# Changing a minibinder for a bacterial FMN reductase-like protein

The surface this binder covers, on a bacterial NADPH-dependent FMN reductase-like domain-containing protein, is part helix and part loop. Lysines, arginines and glutamates lie among asparagines and a few hydrophobic side chains. All structures here are models, and every change in binding is a prediction rather than a measurement.

Target sequence: MSEKILLIFGSPRKNGNTSIVTKWFIEGAESNGATVEVVNANTLKNKVPGCSACMGCQKSDKRECVIDDEVAAVIKRIPEFDALVIATPIYFFGPSAQVKIVMDRMFALDKFNIETGEHLTDKNRAAKAKMVLIATAGGGLDTGLNLLDTTFKMVSDFTGICYESLLVPFCGFNPNSVMQKKDIREKAILFGQNIAASR

Starting binder, 85 residues: QSPLEEMVEEMKELAEEVKEAVDEDDDYELNAVYEDMASLIMQAKTALKDDDASDYEKSTLYKDMEEEIEEAKEVLEEYRRRKNQ

The predicted pose of the binder on its target:
């Protein structure tokens, strides 16, 4: 089946290692019939640096962020896709700030009782989608990759969104070192094909 | 000469111009476009030497290099405009 994939590209380096791995993923996905829409998180015009905790999204049944900017527009569209891909380098043991700005506002896709904190729905608005992480790190798996992978697993458990990841350690500081890693190229292409093939 | 090989030569020429400007004035935006061009040139040279590189990968590199040339020219033109004030 033809899958629709939304990819949030969160590296400040548009032509570095994260970009290279992401392009291999896209090649694999498109070769298997998927369409991939790329959103560069670095260029999204936001009115706030992240979620403002205003709870505006929780006061209506639409489950949409009420802060009217390009980040909210992207979040609103997530349920239209079969897969959401987050592509990020590891910076200081976590995702890039640019990715985190988008991730924070995904809170709007859930519904809570504001007074009690009770989670009011069994499913996030994006629960039919698959959540996918592509993460690169200069160091080993223990320099943030495993932590971010664990974070996404917890998000998956909480939201009911299925989750898969590609973790790429040992990129160092050279922005194109993955060009020499044929095993990573093959894995990224195959990963894209597999995500495109699910259902 | 393939389109990607022609693009590499075009980008190398522009990168030399930008490098000269970087040497005159260590401007942040000039450094950024120089580094992006250097990365794309290396990726393209690797793809051209590697029999495993797909036509898709080469066409994607070509498109990215076209966009970067356009951006780098704008940054360089803005730098030269400021310099001439």
């Amino acid at each position: 089946m033809s899958e629709k994939i939304l990819l949030i590209f969160g590296s400040p380096r548009k032509n570095g290692n994260t970009s290279i791995v992401t392009k291999w993923f896209i090649e694999g996905a498109e070769s298997n019939g998927a369409t991939v829409e790329v959103v560069n998180a670095n260029t999204l015009k936001n009115k706030v640096p992240g979620c403002s905790a205003c709870m505006g999204c929780q006061k209506s049944d639409k489950r949409e962020c009420v802060i009217d900017d390009e980040v909210a527009a992207v979040i609103k569209r997530i349920p239209e896709f079969d897969a959401l891909v987050i592509a990020t380098p590891i910076y200081f043991f976590g995702p890039s700030a640019q990715v985190k700005i988008v991730m924070d506002r995904m809170f709007a896709l859930d519904k809570f009782n504001i007074e009690t904190g009770e989670h009011l729905t069994d499913k996030n608005r994006a629960a039919k989608a698959k959540m996918v992480l592509i993460a690169t790190a200069g160091g080993g798996l223990d320099t943030g990759l495993n932590l971010l992978d664990t974070t996404f697993k917890m998000v998956s458990d909480f939201t009911g969104i299925c989750y898969e990841s590609l973790l790429v350690p040992f990129c160092g500081f050279n922005p194109n070192s993955v060009m020499q890693k044929k095993d990573i190229r093959e894995k990224a292409i195959l990963f894209g094909q597999n995500i495109a093939a699910s259902r | 000469q393939s389109p990607l090989e022609e693009m590499v030569e075009e980008m190398k020429e522009l990168a030399e111009e930008v490098k000269e400007a970087v040497d005159e004035d260590d401007d942040y935006e000039l450094n950024a476009v120089y580094e992006d061009m250097a990365s794309l040139i290396m990726q393209a040279k690797t793809a051209l030497k590697d029999d495993d590189a797909s036509d898709y990968e080469k066409s994607t590199l070509y498109k990215d290099m076209e966009e970067e040339i356009e951006e780098a020219k704008e940054v360089l033109e803005e730098y030269r405009r400021r310099k001439n004030q």

On the target, one loop carries R13, K14 and N15, and the following helix presents I20, K23, W24, I26, E27 and E30. A second loop holds P175 and N176, ahead of helical M179, Q180, K182 and R185. The binder meets this site with its second and third helices and the loop between them. The starting design is our first baseline, and each variant is built on and compared with the best design so far.

1. Q43W and D64Y together are computed to be unfavorable. In the baseline, the binder's Q43 hydrogen-bonds to the backbone of target N15 and rests against I20 and M179, while its D64 forms a salt bridge with target K23. Two polar groups give way to bulky rings, but the variant has no reliable pose, and neither change can be singled out.

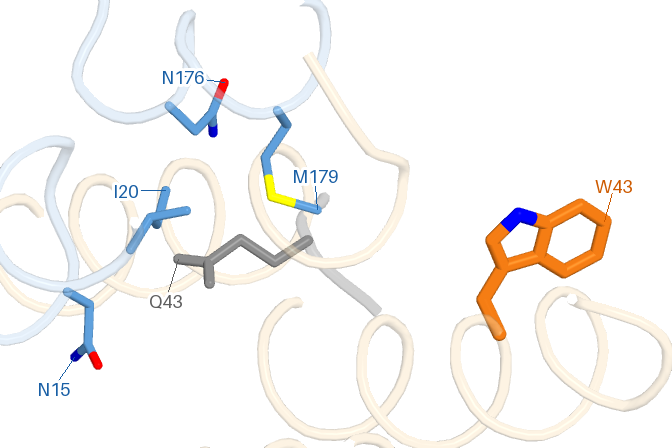
Q43W overlaid on the earlier pose near target N15, I20, N176 and M179, with the old side chain gray, the new one orange and target residues blue. Only one of the repeated predictions is pictured each time, with dashes for its possible hydrogen bonds; the text goes by what most predictions agree on, which may be fewer bonds.

2. With S39D, predicted affinity rises. The serine in helix 2 hydrogen-bonded to the backbone of target N15. Aspartate lies against N15, hydrogen-bonds to N176 and forms a salt bridge with R13, while the binder's D36 gains one with target K14. A negative charge seems well suited to this positive loop, and S39D joins the baseline.

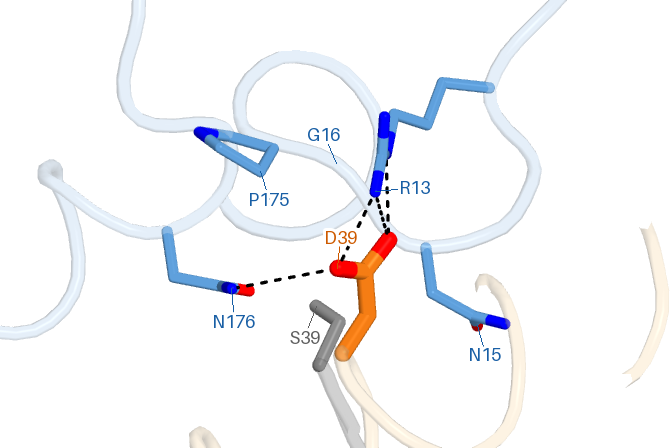
S39D beside target R13, N15 and N176.

3. E57F makes predicted affinity fall sharply. The glutamate in helix 3 hydrogen-bonds to target W24 and pairs with R185, though it also sits near the like charge of E27. Phenylalanine can make neither polar bond, and no dependable pose emerges to show where its ring goes. The baseline keeps E57.

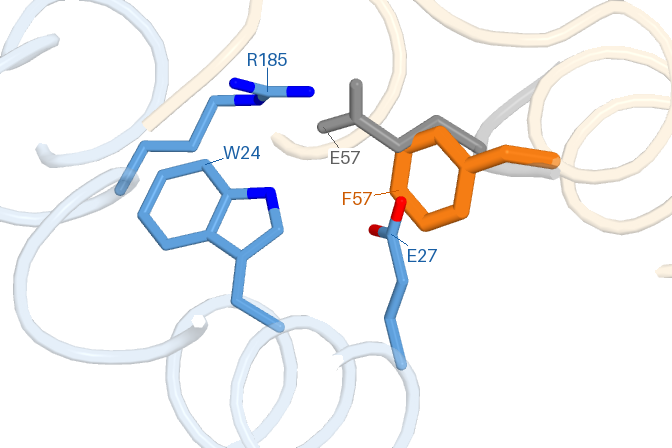
E57F superimposed on the earlier pose, with target W24, E27 and R185.

4. D39K is computed to be strongly unfavorable. It replaces the aspartate paired with target R13 by a positive side chain, and the binder's placement becomes uncertain. Repulsion is a likely cause, since it fits the predicted order here: aspartate, then neutral serine, then lysine.

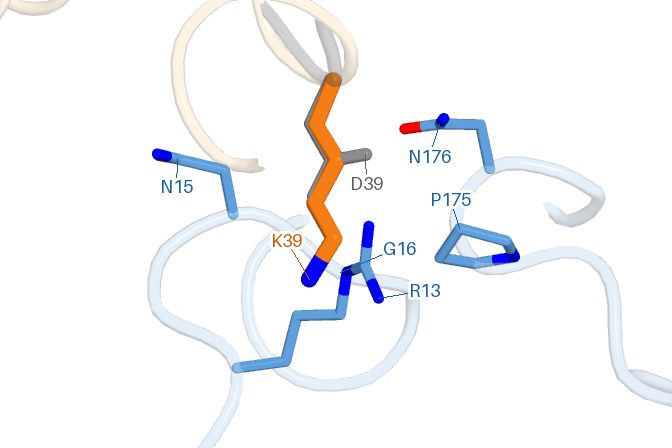
D39K placed on the earlier pose, near target R13, N15 and N176.

5. Y56L with E68D leaves predicted affinity about where it was. Leucine still rests on target E27 but lacks the tyrosine's hydrogen bond to E30. The shorter acid at 68 keeps its salt bridge with target K14 and adds a hydrogen bond to N15. Elsewhere, the binder's D36 trades its K14 salt bridge for a backbone hydrogen bond with N15, and its S54 lets go of E27. Gains and losses may cancel, and neither change is kept.

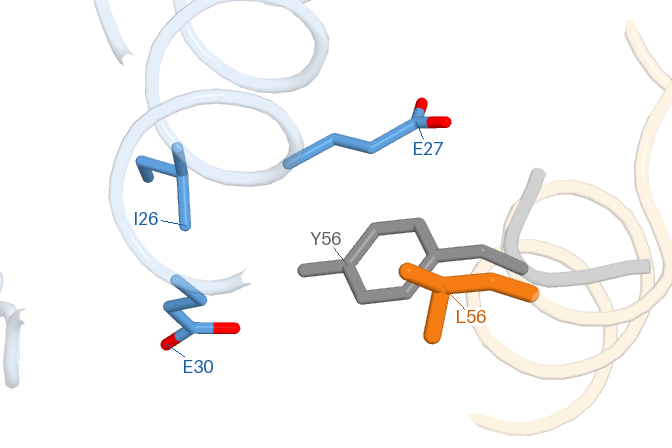
Y56L next to target I26, E27 and E30.

6. Q43N brings a large rise in predicted affinity. One carbon shorter, asparagine keeps the hydrogen bonds to target N176 and the N15 backbone, and still touches M179, though no longer I20. The binder's D50 gains a salt bridge with target R185, while its E35 loses one with R13 and its D39 loses contact with N15 and N176. The shorter amide may let helix 2 sit more comfortably, but the contacts alone don't explain so large a gain. This is the new baseline.

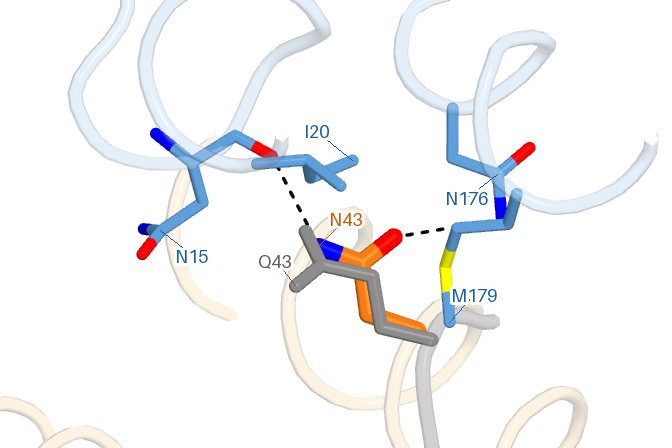
Q43N among target N15, I20, N176 and M179.

7. Combining D36A and A47W is computed to be highly unfavorable. The first removes a salt bridge to target K14, and the second puts a large ring where alanine only grazed target M179. Lost attraction, crowding or both could be responsible, and the model gives no trustworthy pose to decide between them.

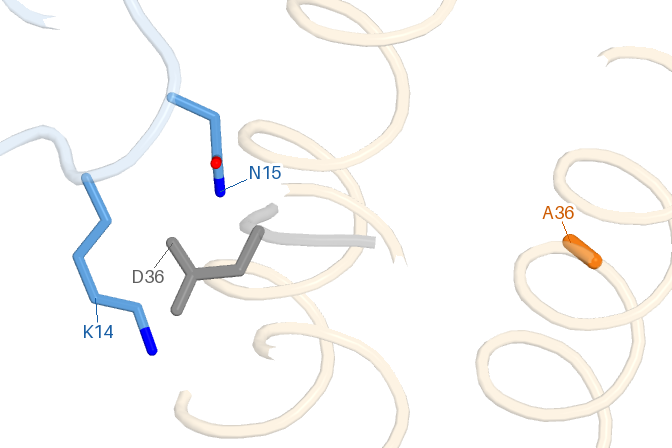
D36A overlaid on the earlier pose, with target K14 and N15.

8. For A53L plus S54N, both in the binder's loop, predicted affinity holds steady. Alanine brushed target R185 and leucine merely brushes M179, while asparagine preserves the serine's hydrogen bond to E27. The binder's D50 loses its salt bridge with R185, and its E57 shifts from W24 to E27. The baseline stands.

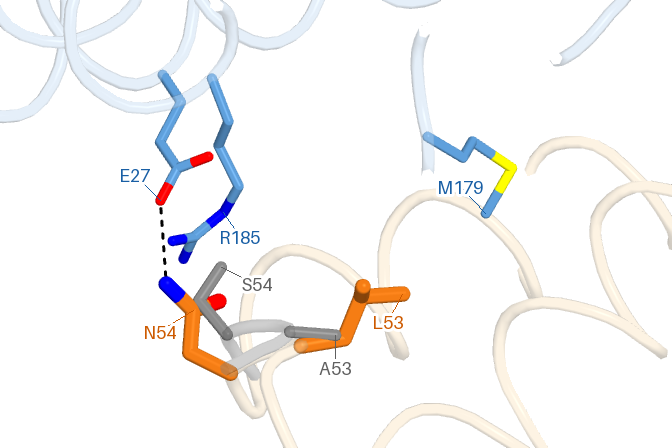
A53L and S54N with target E27, M179 and R185.

9. A21I paired with E57F is computed to be favorable. Position 21, in helix 1, has no lasting contact with the target before or after. F57 gives up the glutamate's polar bonds and its closeness to a like charge, and nestles against target I20, K23, W24 and M179, a largely hydrophobic patch that suits a ring. The binder's D52 also gains a salt bridge with R185. Yet E57F alone was strongly unfavorable in variant 3, so its effect seems to depend on I21, on the N43 acquired since, or on both. The two changes carry forward together.

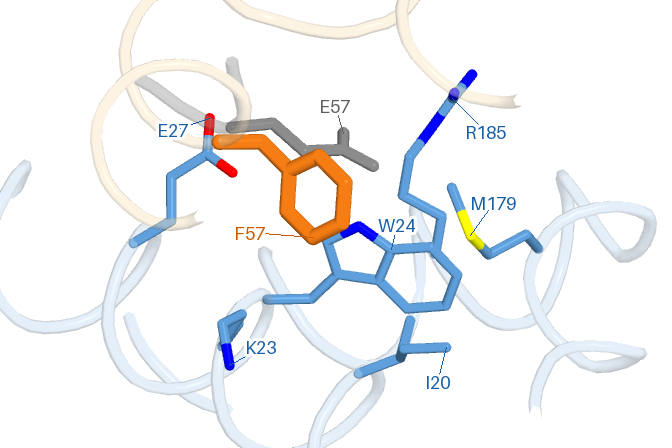
E57F with target I20, K23, W24, E27, M179 and R185.

10. When S54N is made on its own, predicted affinity falls. The hydrogen bond to target E27 survives, but the binder's D52 loses its salt bridge with R185. Variant 8 also lost a bridge to R185, so asparagine may nudge the loop, although that variant, with A53L and an earlier baseline, showed no net cost.

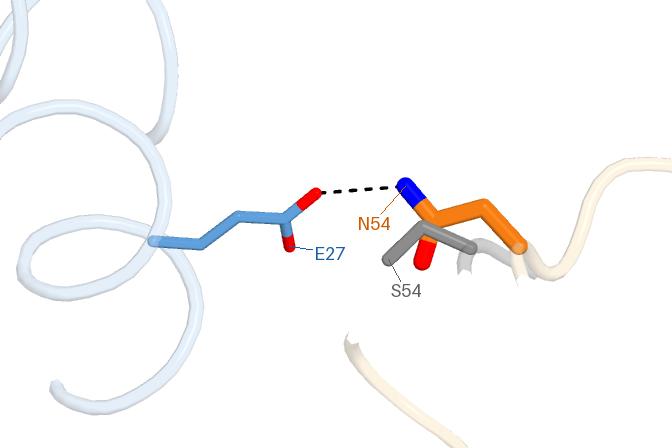
S54N beside target E27.

11. L40A is computed to be roughly neutral. Leucine lay against target N15, which alanine hardly reaches. The binder's D36 and E68 pick up hydrogen bonds with N15 and its L61 meets K23, while E68 loses its salt bridge with K14. The neighbors appear to compensate, and L40 stays.

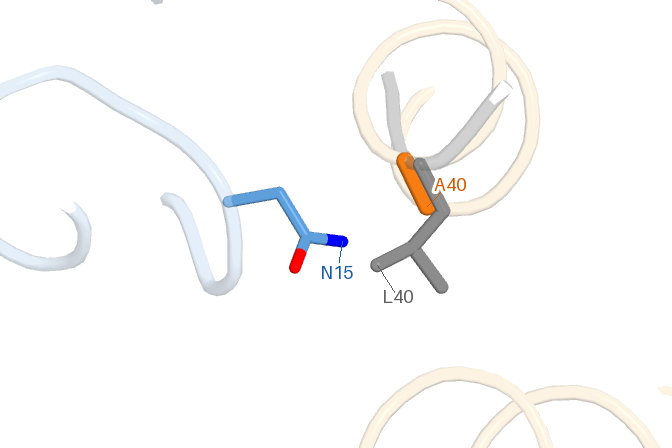
L40A next to target N15.

12. Predicted affinity drops steeply with D36L. Aspartate both lay against target K14 and paired with its charge, whereas leucine rests on N15. The binder's D39 and N43 gain contacts, and its M42 leaves target P175. This polar, positive loop probably prefers an acid to a hydrophobic group. The salt bridge is unlikely to be the whole story, because variant 5 lost it with little net effect.

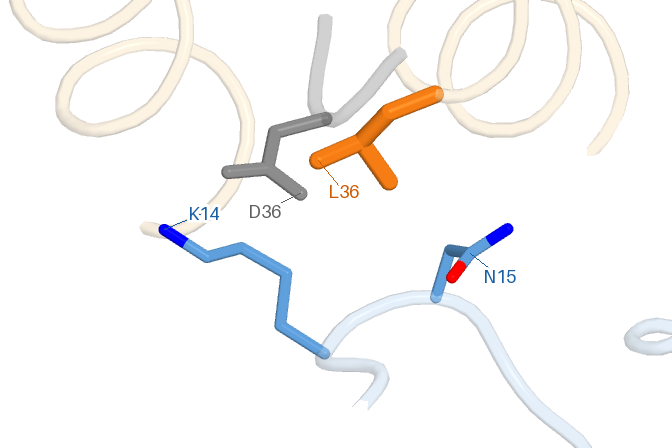
D36L with target K14 and N15.

13. E71D makes no appreciable difference to predicted affinity. The shorter side chain loses the salt bridge with target K14 and finds no other steady partner. That lysine still has the binder's D36 and E68, which may make another acid dispensable. The change is not adopted.

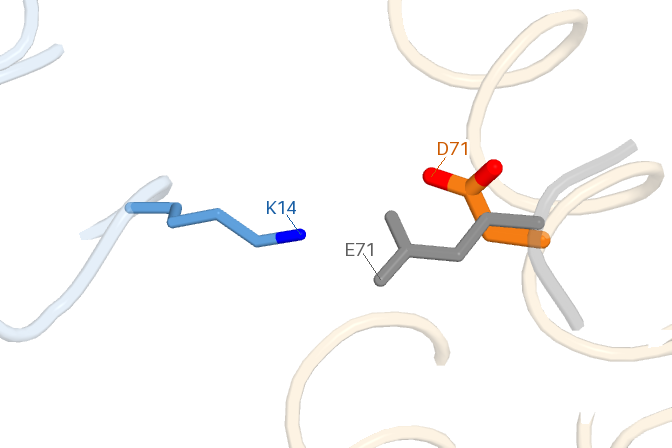
E71D near target K14.

14. Y56H is computed to be unfavorable. Like tyrosine, histidine lies on target E27 and hydrogen-bonds to E30, so the contacts offer no clear explanation. Its smaller, more polar ring may cover the target helix less well.

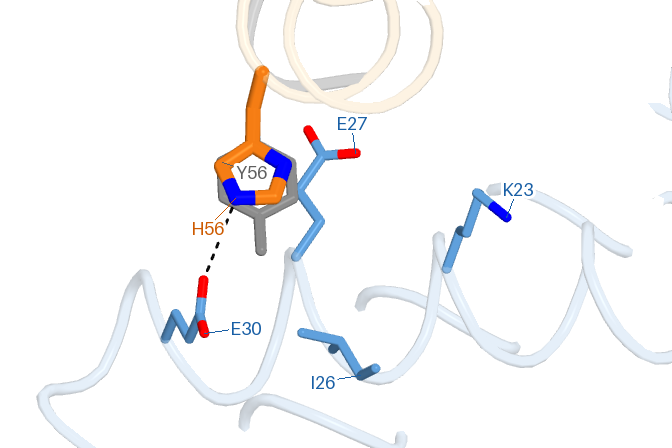
Y56H facing target K23, I26, E27 and E30.

15. S54K causes a large fall in predicted affinity. Lysine might look like a natural partner for target E27, but it scarcely touches that residue, and the serine's hydrogen bond is gone. A short hydroxyl side chain seems to fit this loop position better than a long, charged one.

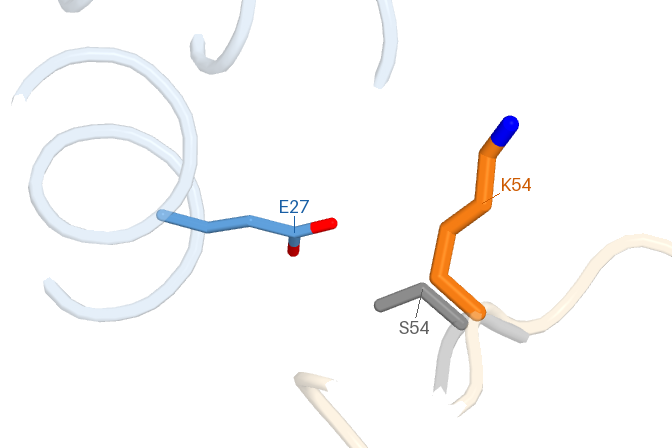
S54K beside target E27.

16. Predicted affinity rises with T60S. Threonine in helix 3 simply lay against target K23, while serine hydrogen-bonds to it. Removing the methyl group plausibly frees the hydroxyl to face the lysine. S60 enters the baseline.

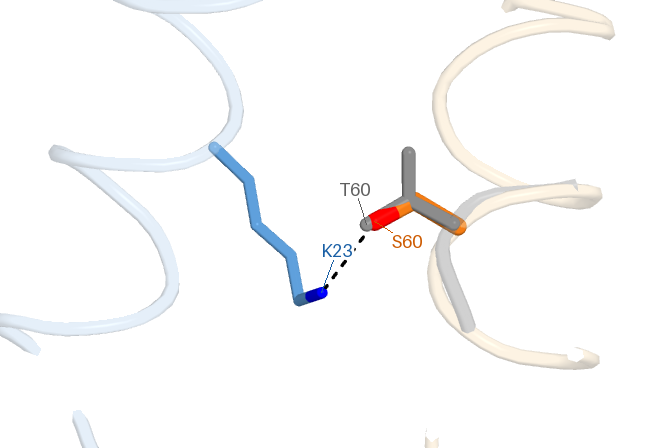
T60S next to target K23.

17. Under Y56N, predicted affinity falls. Tyrosine now covers target I26 as well as E27 and hydrogen-bonds to E30, but asparagine retains only the E27 contact. Histidine kept the hydrogen bond and was unfavorable, while leucine lost it and was tolerated alongside E68D. Hydrophobic bulk may therefore matter more here than the bond.

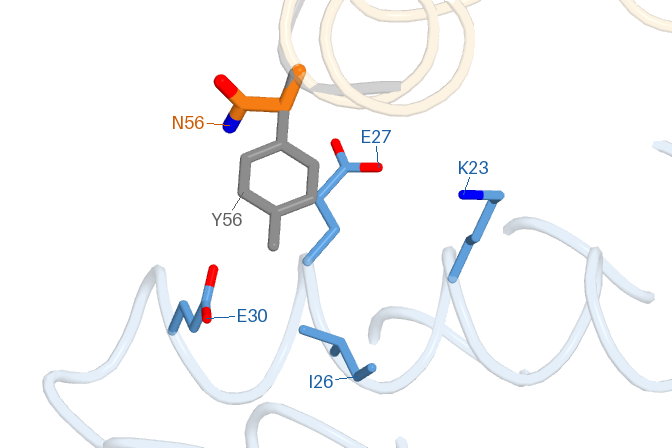
Y56N facing target K23, I26, E27 and E30.

18. L40A with M42K is computed to have little net effect. Alanine again pulls back from target N15, and lysine keeps the methionine's contact with N176 but not with P175. The neighbors rearrange much as in variant 11, and the binder also loses the bonds from its D36 to target K14 and from its T46 to target N176. Neither change is retained.

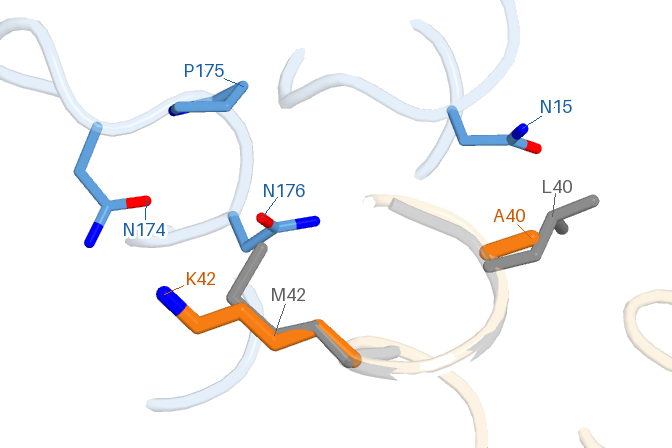
L40A and M42K with target N15, P175 and N176.

The best design overall is variant 16, which carries A21I, S39D, Q43N, E57F and T60S. Its predicted affinity is far above that of the start, and its interface is modelled with confidence.

Final binder: QSPLEEMVEEMKELAEEVKEIVDEDDDYELNAVYEDMADLIMNAKTALKDDDASDYFKSSLYKDMEEEIEEAKEVLEEYRRRKNQ

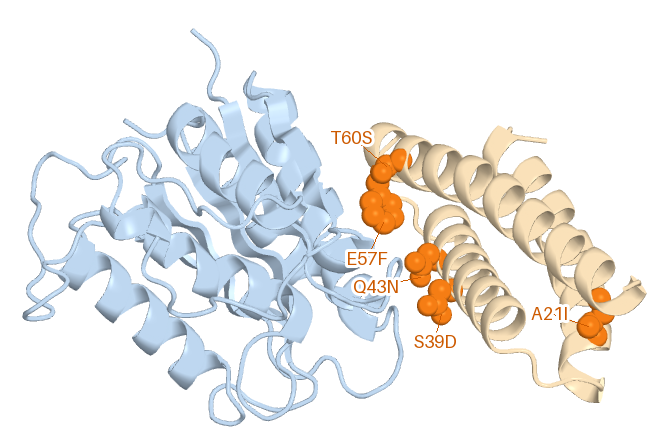
The final complex, with the target pale blue, the binder pale orange and the side chains that differ from the start as orange spheres.

So what does this target want? Along helix 2 of the binder, the predictions favor acids at 36 and 39, facing target K14 and R13, and a short amide at 43 bonded to N176 and the N15 backbone. In the binder's loop they favor serine at 54, facing target E27. Nearby, D50 and D52 pair with the target's K182 and R185 patch, though neither was varied.

Along helix 3, the predictions favor a bulky side chain such as tyrosine at 56, over target I26 and E27, and serine at 60 for target K23. Phenylalanine at 57 covers the patch around target W24, but is favored only in a design that also has I21 and N43.

They argue against lysine at 39 or 54, leucine at 36, and smaller polar residues at 56. Tryptophan at 43 or 47 also deserves caution, although each was tried only with a second change. Binder positions 40, 42, 68 and 71 appear more forgiving of the changes tried.